We start with a nanobody that lies across two helical stretches of its target, an AAA family ATPase from Chloroflexota (possibly a single domain of it).

Target sequence: MDSPLISIVGPCSAGKSELARRLRAVGYRVKEVRQEHSGIPTLWRRFSSPDCLIYLDVDLQSAAQREGLEKPSSWWVEEREVRLVHAREHADLYIDTSALTPAEIFERALEFLDTEVTERNKKFHHRGH

Starting nanobody: DVQLVESGGGSVQAGGSLRLSCAASGRTFSNYVMAWFRQAPGKEREFVVAILWGSGITSYADSVKGRFTISVDNAKDTVYLQMNSLKPEDTAVYYCAAAEIDDDGDFLWPYWGLGTQVTVSS

Predicted starting complex, target first:
Amino acid sequence: MDSPLISIVGPCSAGKSELARRLRAVGYRVKEVRQEHSGIPTLWRRFSSPDCLIYLDVDLQSAAQREGLEKPSSWWVEEREVRLVHAREHADLYIDTSALTPAEIFERALEFLDTEVTERNKKFHHRGH
Amino acid sequence: DVQLVESGGGSVQAGGSLRLSCAASGRTFSNYVMAWFRQAPGKEREFVVAILWGSGITSYADSVKGRFTISVDNAKDTVYLQMNSLKPEDTAVYYCAAAEIDDDGDFLWPYWGLGTQVTVSS
């Protein structure tokens, strides 16, 4: 396994694609999982075993504003409360993006991943005797 | 007007060490991500390591973890890459790159140095 596999899930308009691009630019292997569009609650782990699952959340009002709508849609409620529940419960990192910029989301993700990679490296060196 | 100037490249035998420098100028860099990339003959450019200048958070490619260390010197606006336990497969032109962390676009690397050659012989 060369690089850790990072999977990103979350509702539409939470900033998944922007985070994925930024993490890839600094060398992470990243998969965006369309969990919010799936009737399979465990899609995020069905075809891969991610080393880290990042859940990006956004409140319904912020999601509506980002889409140019005056009120939240009922399918965004289904995304968050039905399709994404399993992934949210298993996330290694949860970020509420409602009041965050793409740069702030990136920095939080990097800070977590730097700590997680450091801990994996300590375990890896210890086990690799 | 960001300028990045690499130095410190050269030839070394396998197992040896080199230290690359990237002198940065033209901006205050505290809100920048700085990175080293490399390109071997006939291969695509590949990511080596990055550091967030302000926070010191780093990200290393697996192939260099434990052997390479990135650091910054705020007083000199300089990024360093300490390369230890060098292998022939580390032979490449090494490039310094920079980007603002607040870039709203596709987050591409807009600023590059001209590169410095590293050659590792067996």
């Amino acid at each position: 396994m060369d690089s850790p596999l990072i999977s990103i899930v979350g509702p539409c308009s939470a900033g998944k694609s922007e985070l994925a691009r930024r993490l890839r630019a600094v060398g992470y292997r990243v998969k965006e999982v369309r969990q919010e569009h799936s009737g399979i609650p465990t899609l995020w782990r069905r075809f891969s075993s991610p080393d880290c699952l990042i859940y990006l959340d956004v409140d319904l009002q912020s999601a509506a504003q980002r889409e140019g709508l005056e009120k939240p849609s009922s399918w965004w409620v289904e995304e968050r409360e039905v399709r994404l529940v399993h992934a949210r419960e298993h996330a290694d990192l949860y970020i509420d993006t409602s009041a965050l910029t793409p740069a702030e989301i990136f920095e939080r993700a990097l800070e977590f991943l730097d700590t997680e990679v450091t801990e994996r490296n300590k375990k890896f060196h210890h086990r690799g005797h | 007007d960001v300028q990045l100037v690499e130095s410190g490249g050269g030839s070394v035998q396998a197992g040896g060490s080199l230290r690359l420098s990237c002198a940065a100028s033209g901006r205050t860099f505290s809100n920048y991500v700085m990175a080293w990339f490399r390109q071997a003959p006939g291969k695509e450019r590949e990511f080596v390591v990055a550091i967030l200048w302000g926070s010191g958070i780093t990200s290393y490619a697996d192939s260099v973890k434990g052997r390479f260390t990135i650091s910054v010197d705020n007083a000199k606006d300089t990024v360093y890459l300490q390369m230890n336990s060098l292998k022939p497969e580390d032979t490449a032109v090494y490039y310094c790159a920079a980007a603002e962390i607040d870039d709203d676009g596709d987050f591409l690397w807009p600023y590059w140095g001209l590169g410095t050659q590293v050659t590792v012989s067996s």

Every structure here, and every verdict on whether binding rises, falls or holds, is computed rather than measured. Numbering is sequential along each chain, with no antibody scheme.

From CDR2, Leu52 and Ile57 cover the target's Leu110, and Ile57 also reaches its Glu111 and Asp114. The binder's Ala50, Ser59 and framework Phe47 gather around target Val26, with Ser59 hydrogen-bonding to its backbone. In CDR3, Ile101 rests against target Phe106, the backbones of Ile101 and Asp103 hydrogen-bond to target Arg22, and Phe107 and Trp109 lie over target Ala25.

## Variant 1: L52G+I57L+D106F

The combination L52G+I57L+D106F is predicted to be deleterious. In the parent, meaning the best design so far, Leu52 and Ile57 share target Leu110, while Asp106 only grazes target Arg21. The variant has no reliable placement on the target. Glycine may leave Leu110 uncovered, but we cannot separate the three replacements.

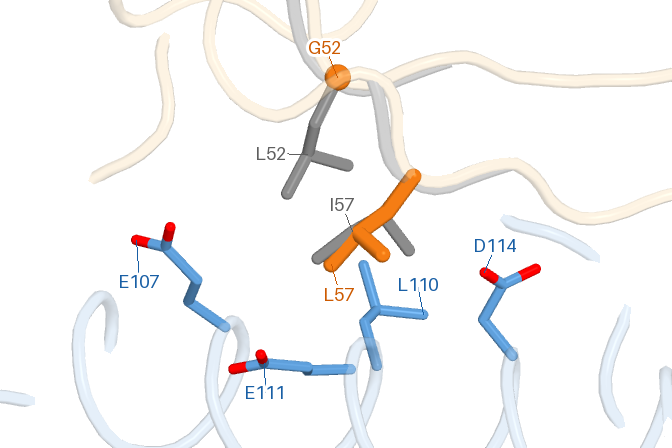
I57L and L52G overlaid on the parent's pose, with old side chains gray, new ones orange, and target Glu107, Leu110, Glu111 and Asp114 blue. In every panel, a dashed line is a polar contact in that particular model; the text follows the consensus of the predictions, so the two can differ.

## Variant 2: S55L

With S55L, the modelled interaction gets weaker. The binder's Ser55 sits at the fringe, just brushing target Glu107, and with leucine the docking becomes uncertain. A larger, greasy side chain may be a poor neighbour for that carboxylate.

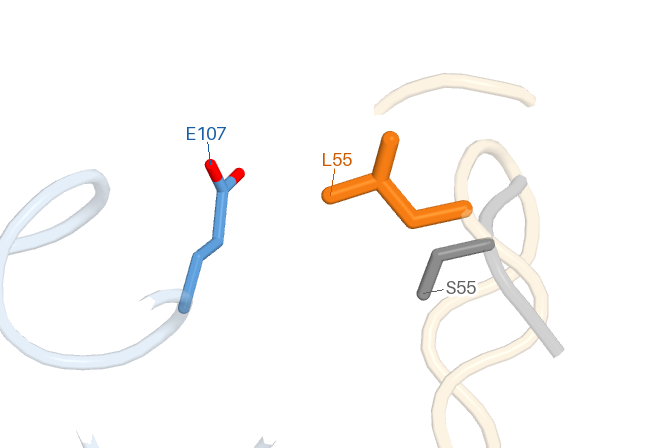
S55L beside target Glu107.

## Variant 3: G105S

G105S, in CDR3, is predicted to be neutral. The glycine has only a glancing contact with target Glu18, and the serine finds no lasting partner on the target. Its hydroxyl seems to add nothing, and the parent stays.

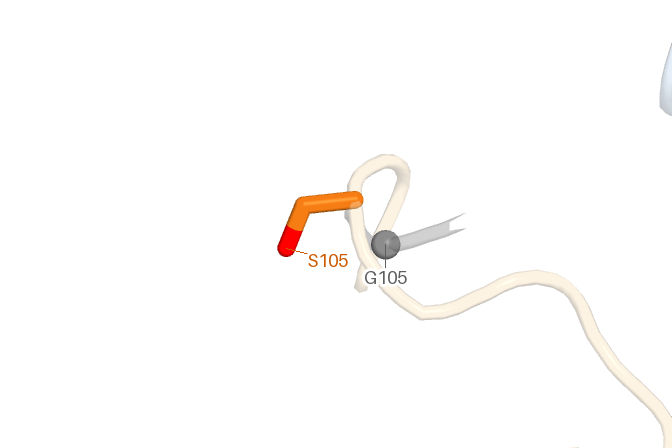
G105S, with no target residue near enough to draw.

## Variant 4: L52F

The prediction for L52F is deleterious. The binder's Leu52 rests on target Leu110, whereas the phenylalanine variant cannot be placed with confidence. Both side chains are hydrophobic, so the likely difficulty is shape: a broad, rigid ring may not fit where leucine does.

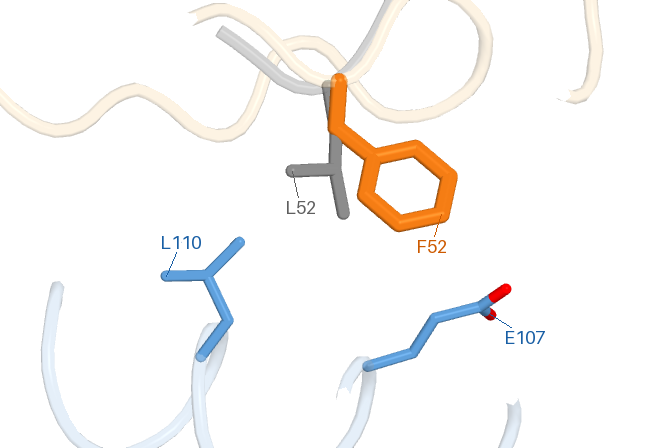
L52F with target Glu107 and Leu110.

## Variant 5: G105D

G105D leaves the modelled interaction about as strong as before. Like serine, aspartate makes no persistent target contact here, which suggests a tolerant position. Elsewhere, binder Ile57 picks up target Glu107 without evident benefit. Our parent is still the starting design.

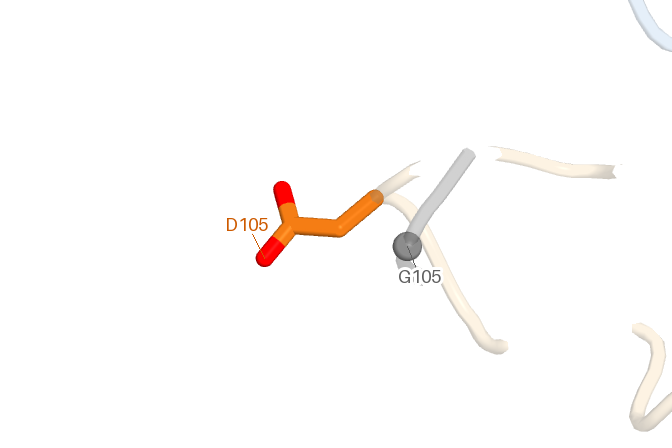
G105D, with no target residue within drawing range.

## Variant 6: I57L

On its own, I57L is predicted to be beneficial, and it is carried forward. This CDR2 side chain keeps target Leu110 and Glu111 but trades Asp114 for Glu107. Moving the branch point one carbon outward may suit the helix surface better, even though binder Ile101 loses its backbone hydrogen bond to target Arg22. The trouble in variant 1 therefore probably involves its other replacements.

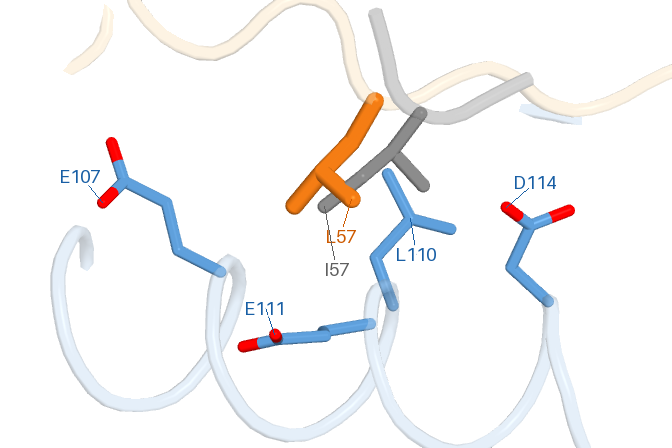
I57L among target Glu107, Leu110, Glu111 and Asp114.

## Variant 7: S59R

Adding S59R makes the modelled interaction stronger and gives us a new parent. Serine touches only target Val26. Arginine preserves the hydrogen bond to that backbone, adds one to the backbone of target Gly27, and lies against target Val26, Tyr28 and Leu110. Plausibly, its long stem supplies packing while its guanidinium group donates to exposed carbonyls.

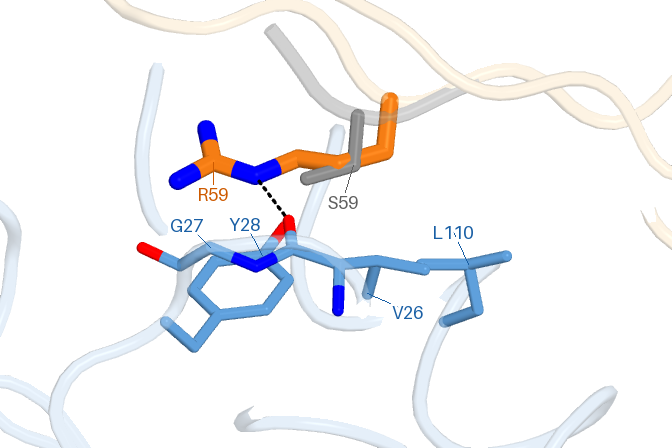
S59R with target Val26, Gly27, Tyr28 and Leu110.

## Variant 8: A50D

A50D is predicted to be strongly deleterious. In the parent, this small CDR2 residue lightly touches target Val26; with aspartate, no dependable complex emerges. A charge beside valine would probably have to shed water without gaining a partner, so even a light contact can mark a demanding position.

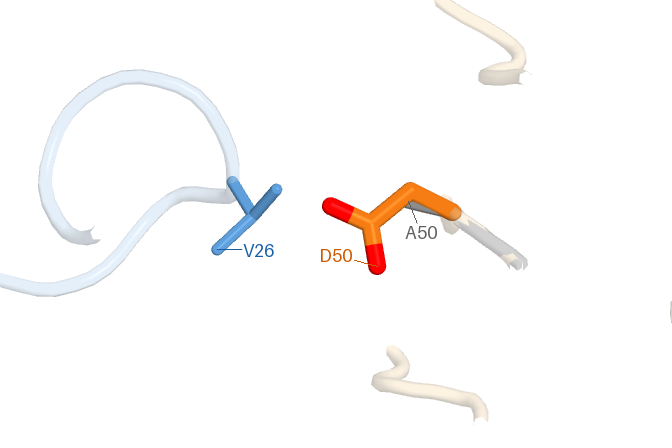
A50D overlaid on the parent's pose, next to target Val26.

## Variant 9: L52E+R59W+D103P

With L52E+R59W+D103P, the modelled interaction gets much weaker, and the binding geometry is unresolved. Glutamate puts a negative charge where binder Leu52 meets target Glu107 and Leu110. Tryptophan is unlikely to reproduce arginine's hydrogen bonds to target Val26 and Gly27, and proline constrains a stretch of binder backbone that bonds to target Arg22. Any of these could contribute.

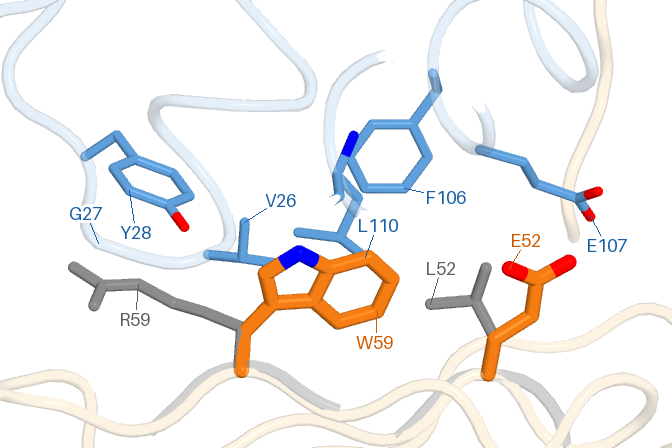
R59W and L52E overlaid on the parent's pose, with target Val26, Gly27, Tyr28, Phe106, Glu107 and Leu110.

## Variant 10: L52Y+D103Q+D104S

L52Y+D103Q+D104S comes out as strongly deleterious in the prediction, with no trustworthy arrangement to inspect. Tyrosine may crowd target Glu107 and Leu110, echoing phenylalanine at this position. However, binder Asp103, whose backbone bonds to target Arg22, changes too, as does Asp104, which skims target Glu18. The ring alone cannot be blamed.

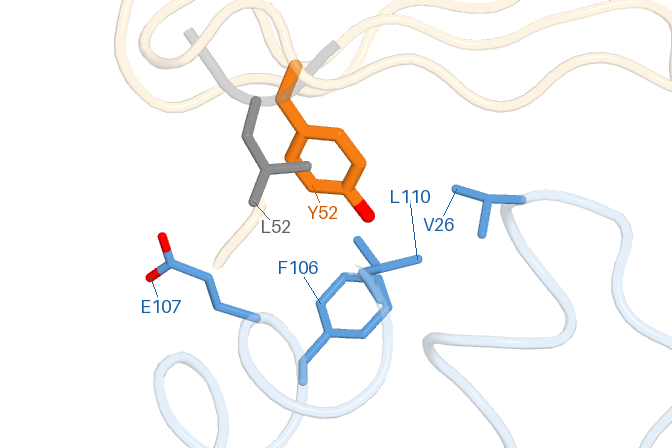
L52Y with target Val26, Phe106, Glu107 and Leu110.

## Variant 11: L57H

L57H makes the modelled interaction much weaker. The parent's leucine lies against target Glu107 and Glu111. Histidine keeps Glu111 and hydrogen-bonds to target Asp114, but lets go of Glu107, while binder Ile101 loses target Phe106. The new hydrogen bond apparently does not repay the lost packing.

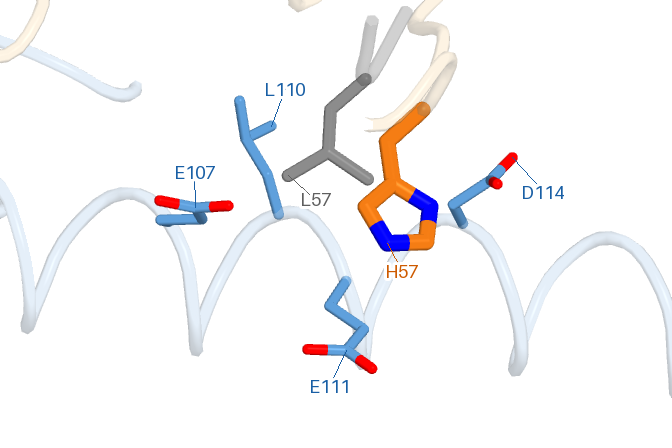
L57H with target Glu107, Leu110, Glu111 and Asp114.

## Variant 12: L52I+A99I+W109Y

L52I+A99I+W109Y is predicted to be strongly beneficial, and all three replacements pass into the parent. Binder Ile52 retains target Glu107 and Leu110 and adds Phe106, perhaps filling that patch more snugly. In CDR3, position 99 has no stable target contact before or after, and Tyr109, like the tryptophan, leans on target Ala25 and hydrogen-bonds to its backbone. Binder Phe107 also gains target Arg21. Ile52 offers the most visible explanation, but no variant isolates it.

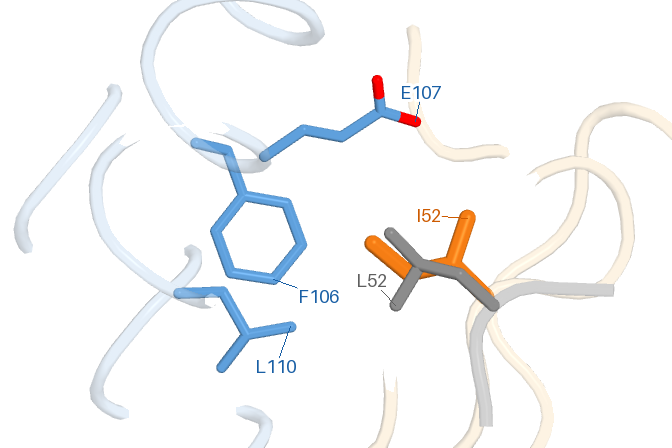
L52I against target Phe106, Glu107 and Leu110.

## Variant 13: R59S

The reversion R59S is predicted to be neutral, and the parent keeps arginine. Serine still touches target Val26 and bonds to its backbone, but gives up Gly27 and Tyr28, while binder Ile52 loses target Glu107. The contacts do not explain why arginine's earlier advantage fades; its value may depend on the surrounding sequence.

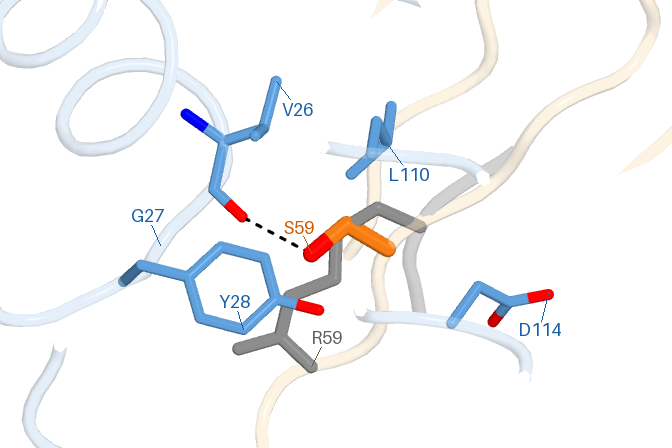
R59S with target Val26, Gly27, Tyr28, Leu110 and Asp114.

## Variant 14: R59L

With R59L, the modelled interaction becomes much weaker, and the nanobody finds no convincing orientation. Arginine and serine can both donate a side-chain hydrogen bond to the backbone of target Val26, whereas leucine cannot. That suggests the polar link matters more here than bulk.

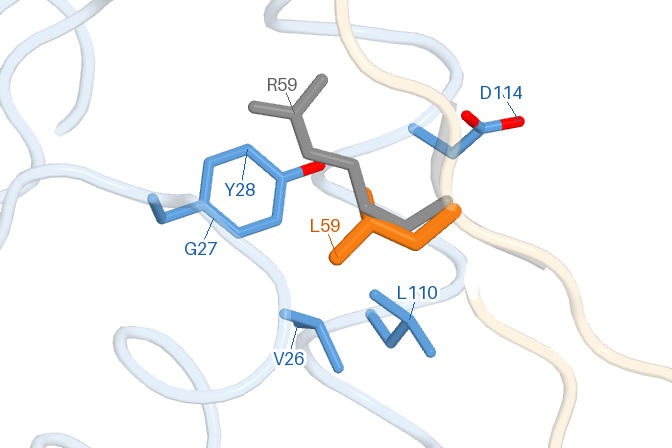
R59L overlaid on the parent's pose, near target Val26, Gly27 and Tyr28.

## Variant 15: T58K+R59M+F107E

T58K+R59M+F107E is predicted to be strongly deleterious, leaving the new contacts uncertain. Methionine lacks arginine's donors for target Val26 and Gly27, and glutamate removes the ring that covers target Arg21, Arg22 and Ala25. Binder Thr58 has only marginal contact with target Leu110 and Asp114, though its replacement could matter as well.

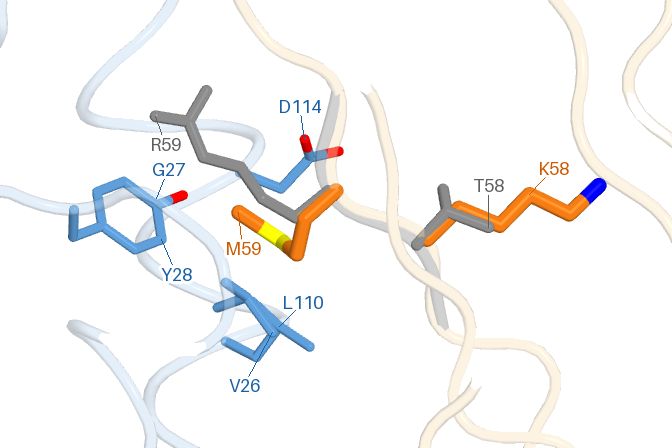
R59M and T58K overlaid on the parent's pose, with target Val26, Gly27, Tyr28, Leu110 and Asp114.

## Variant 16: I52K+D103P+D106E

For I52K+D103P+D106E, the modelled interaction is far weaker, without a well-defined complex. Lysine brings a charge to where binder Ile52 meets target Phe106 and Leu110, a cost that nearby target Glu107 may not offset. Proline could disturb the backbone bond to target Arg22, while D106E is a conservative change at a faint contact with target Arg21. Their separate effects are unknown.

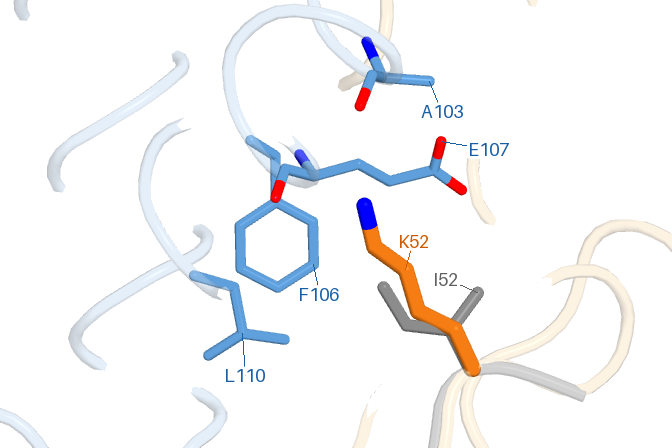
I52K overlaid on the parent's pose, with target Ala103, Phe106, Glu107 and Leu110.

## Variant 17: S55K+R59N+F107Q

The prediction for S55K+R59N+F107Q is strongly deleterious, and no credible binding mode appears. Lysine could in principle pair with target Glu107, but asparagine may lack the geometry for arginine's bonds to the target backbone, and glutamine gives up the aromatic cover over target Arg21, Arg22 and Ala25. We cannot apportion the loss.

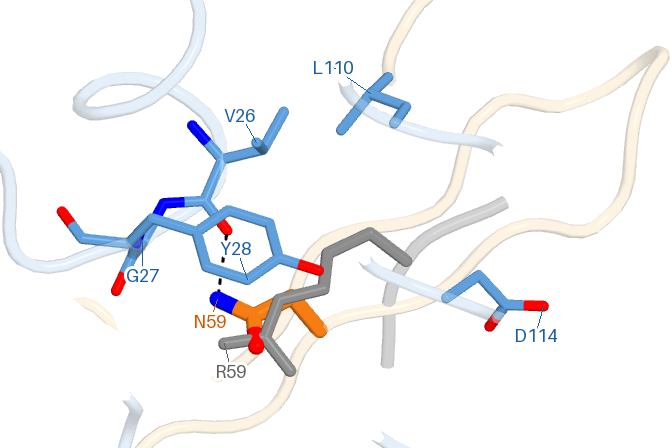
R59N with target Val26, Gly27, Tyr28, Leu110 and Asp114.

## What this target wants

The best design overall is variant 12, carrying L52I+I57L+S59R+A99I+W109Y relative to the start. Its modelled interaction is much stronger than the starting design's, with moderate confidence in the predicted interface.

Final nanobody: DVQLVESGGGSVQAGGSLRLSCAASGRTFSNYVMAWFRQAPGKEREFVVAIIWGSGLTRYADSVKGRFTISVDNAKDTVYLQMNSLKPEDTAVYYCAAIEIDDDGDFLYPYWGLGTQVTVSS

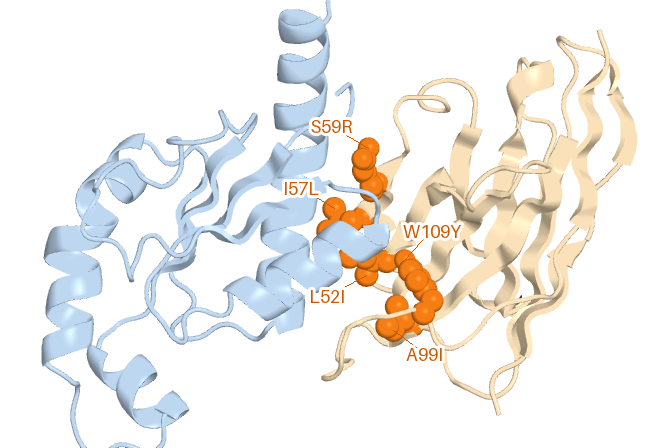
The whole final complex, with the target pale blue, the binder pale orange, and side chains that differ from the start as orange spheres.

Along the target helix bearing Phe106, Glu107, Leu110 and Glu111, the predictions favor branched aliphatic side chains from the binder: isoleucine or leucine at 52, leucine at 57, and the unchanged Ile101. Around target Val26, they favor a small alanine at binder position 50 and a donor at 59 that reaches the target backbone, either arginine or, in the final background, serine.

Over target Arg21, Arg22 and Ala25, the favored design keeps aromatic rings at binder positions 107 and 109, along with hydrogen bonds from the CDR3 backbone, although neither ring is tested alone. The framework contributes Phe47 against target Val26 and Gly27, and a salt bridge from Lys65 to target Asp114. Binder position 105 tolerates serine or aspartate in the starting background.

The predictions argue against aspartate at binder position 50, an aromatic ring at 52, leucine at 55 or 59, and histidine at 57. On the less direct evidence of combined replacements, they also discourage glycine or a charge at 52, proline at 103, and a polar side chain in place of the binder's Phe107.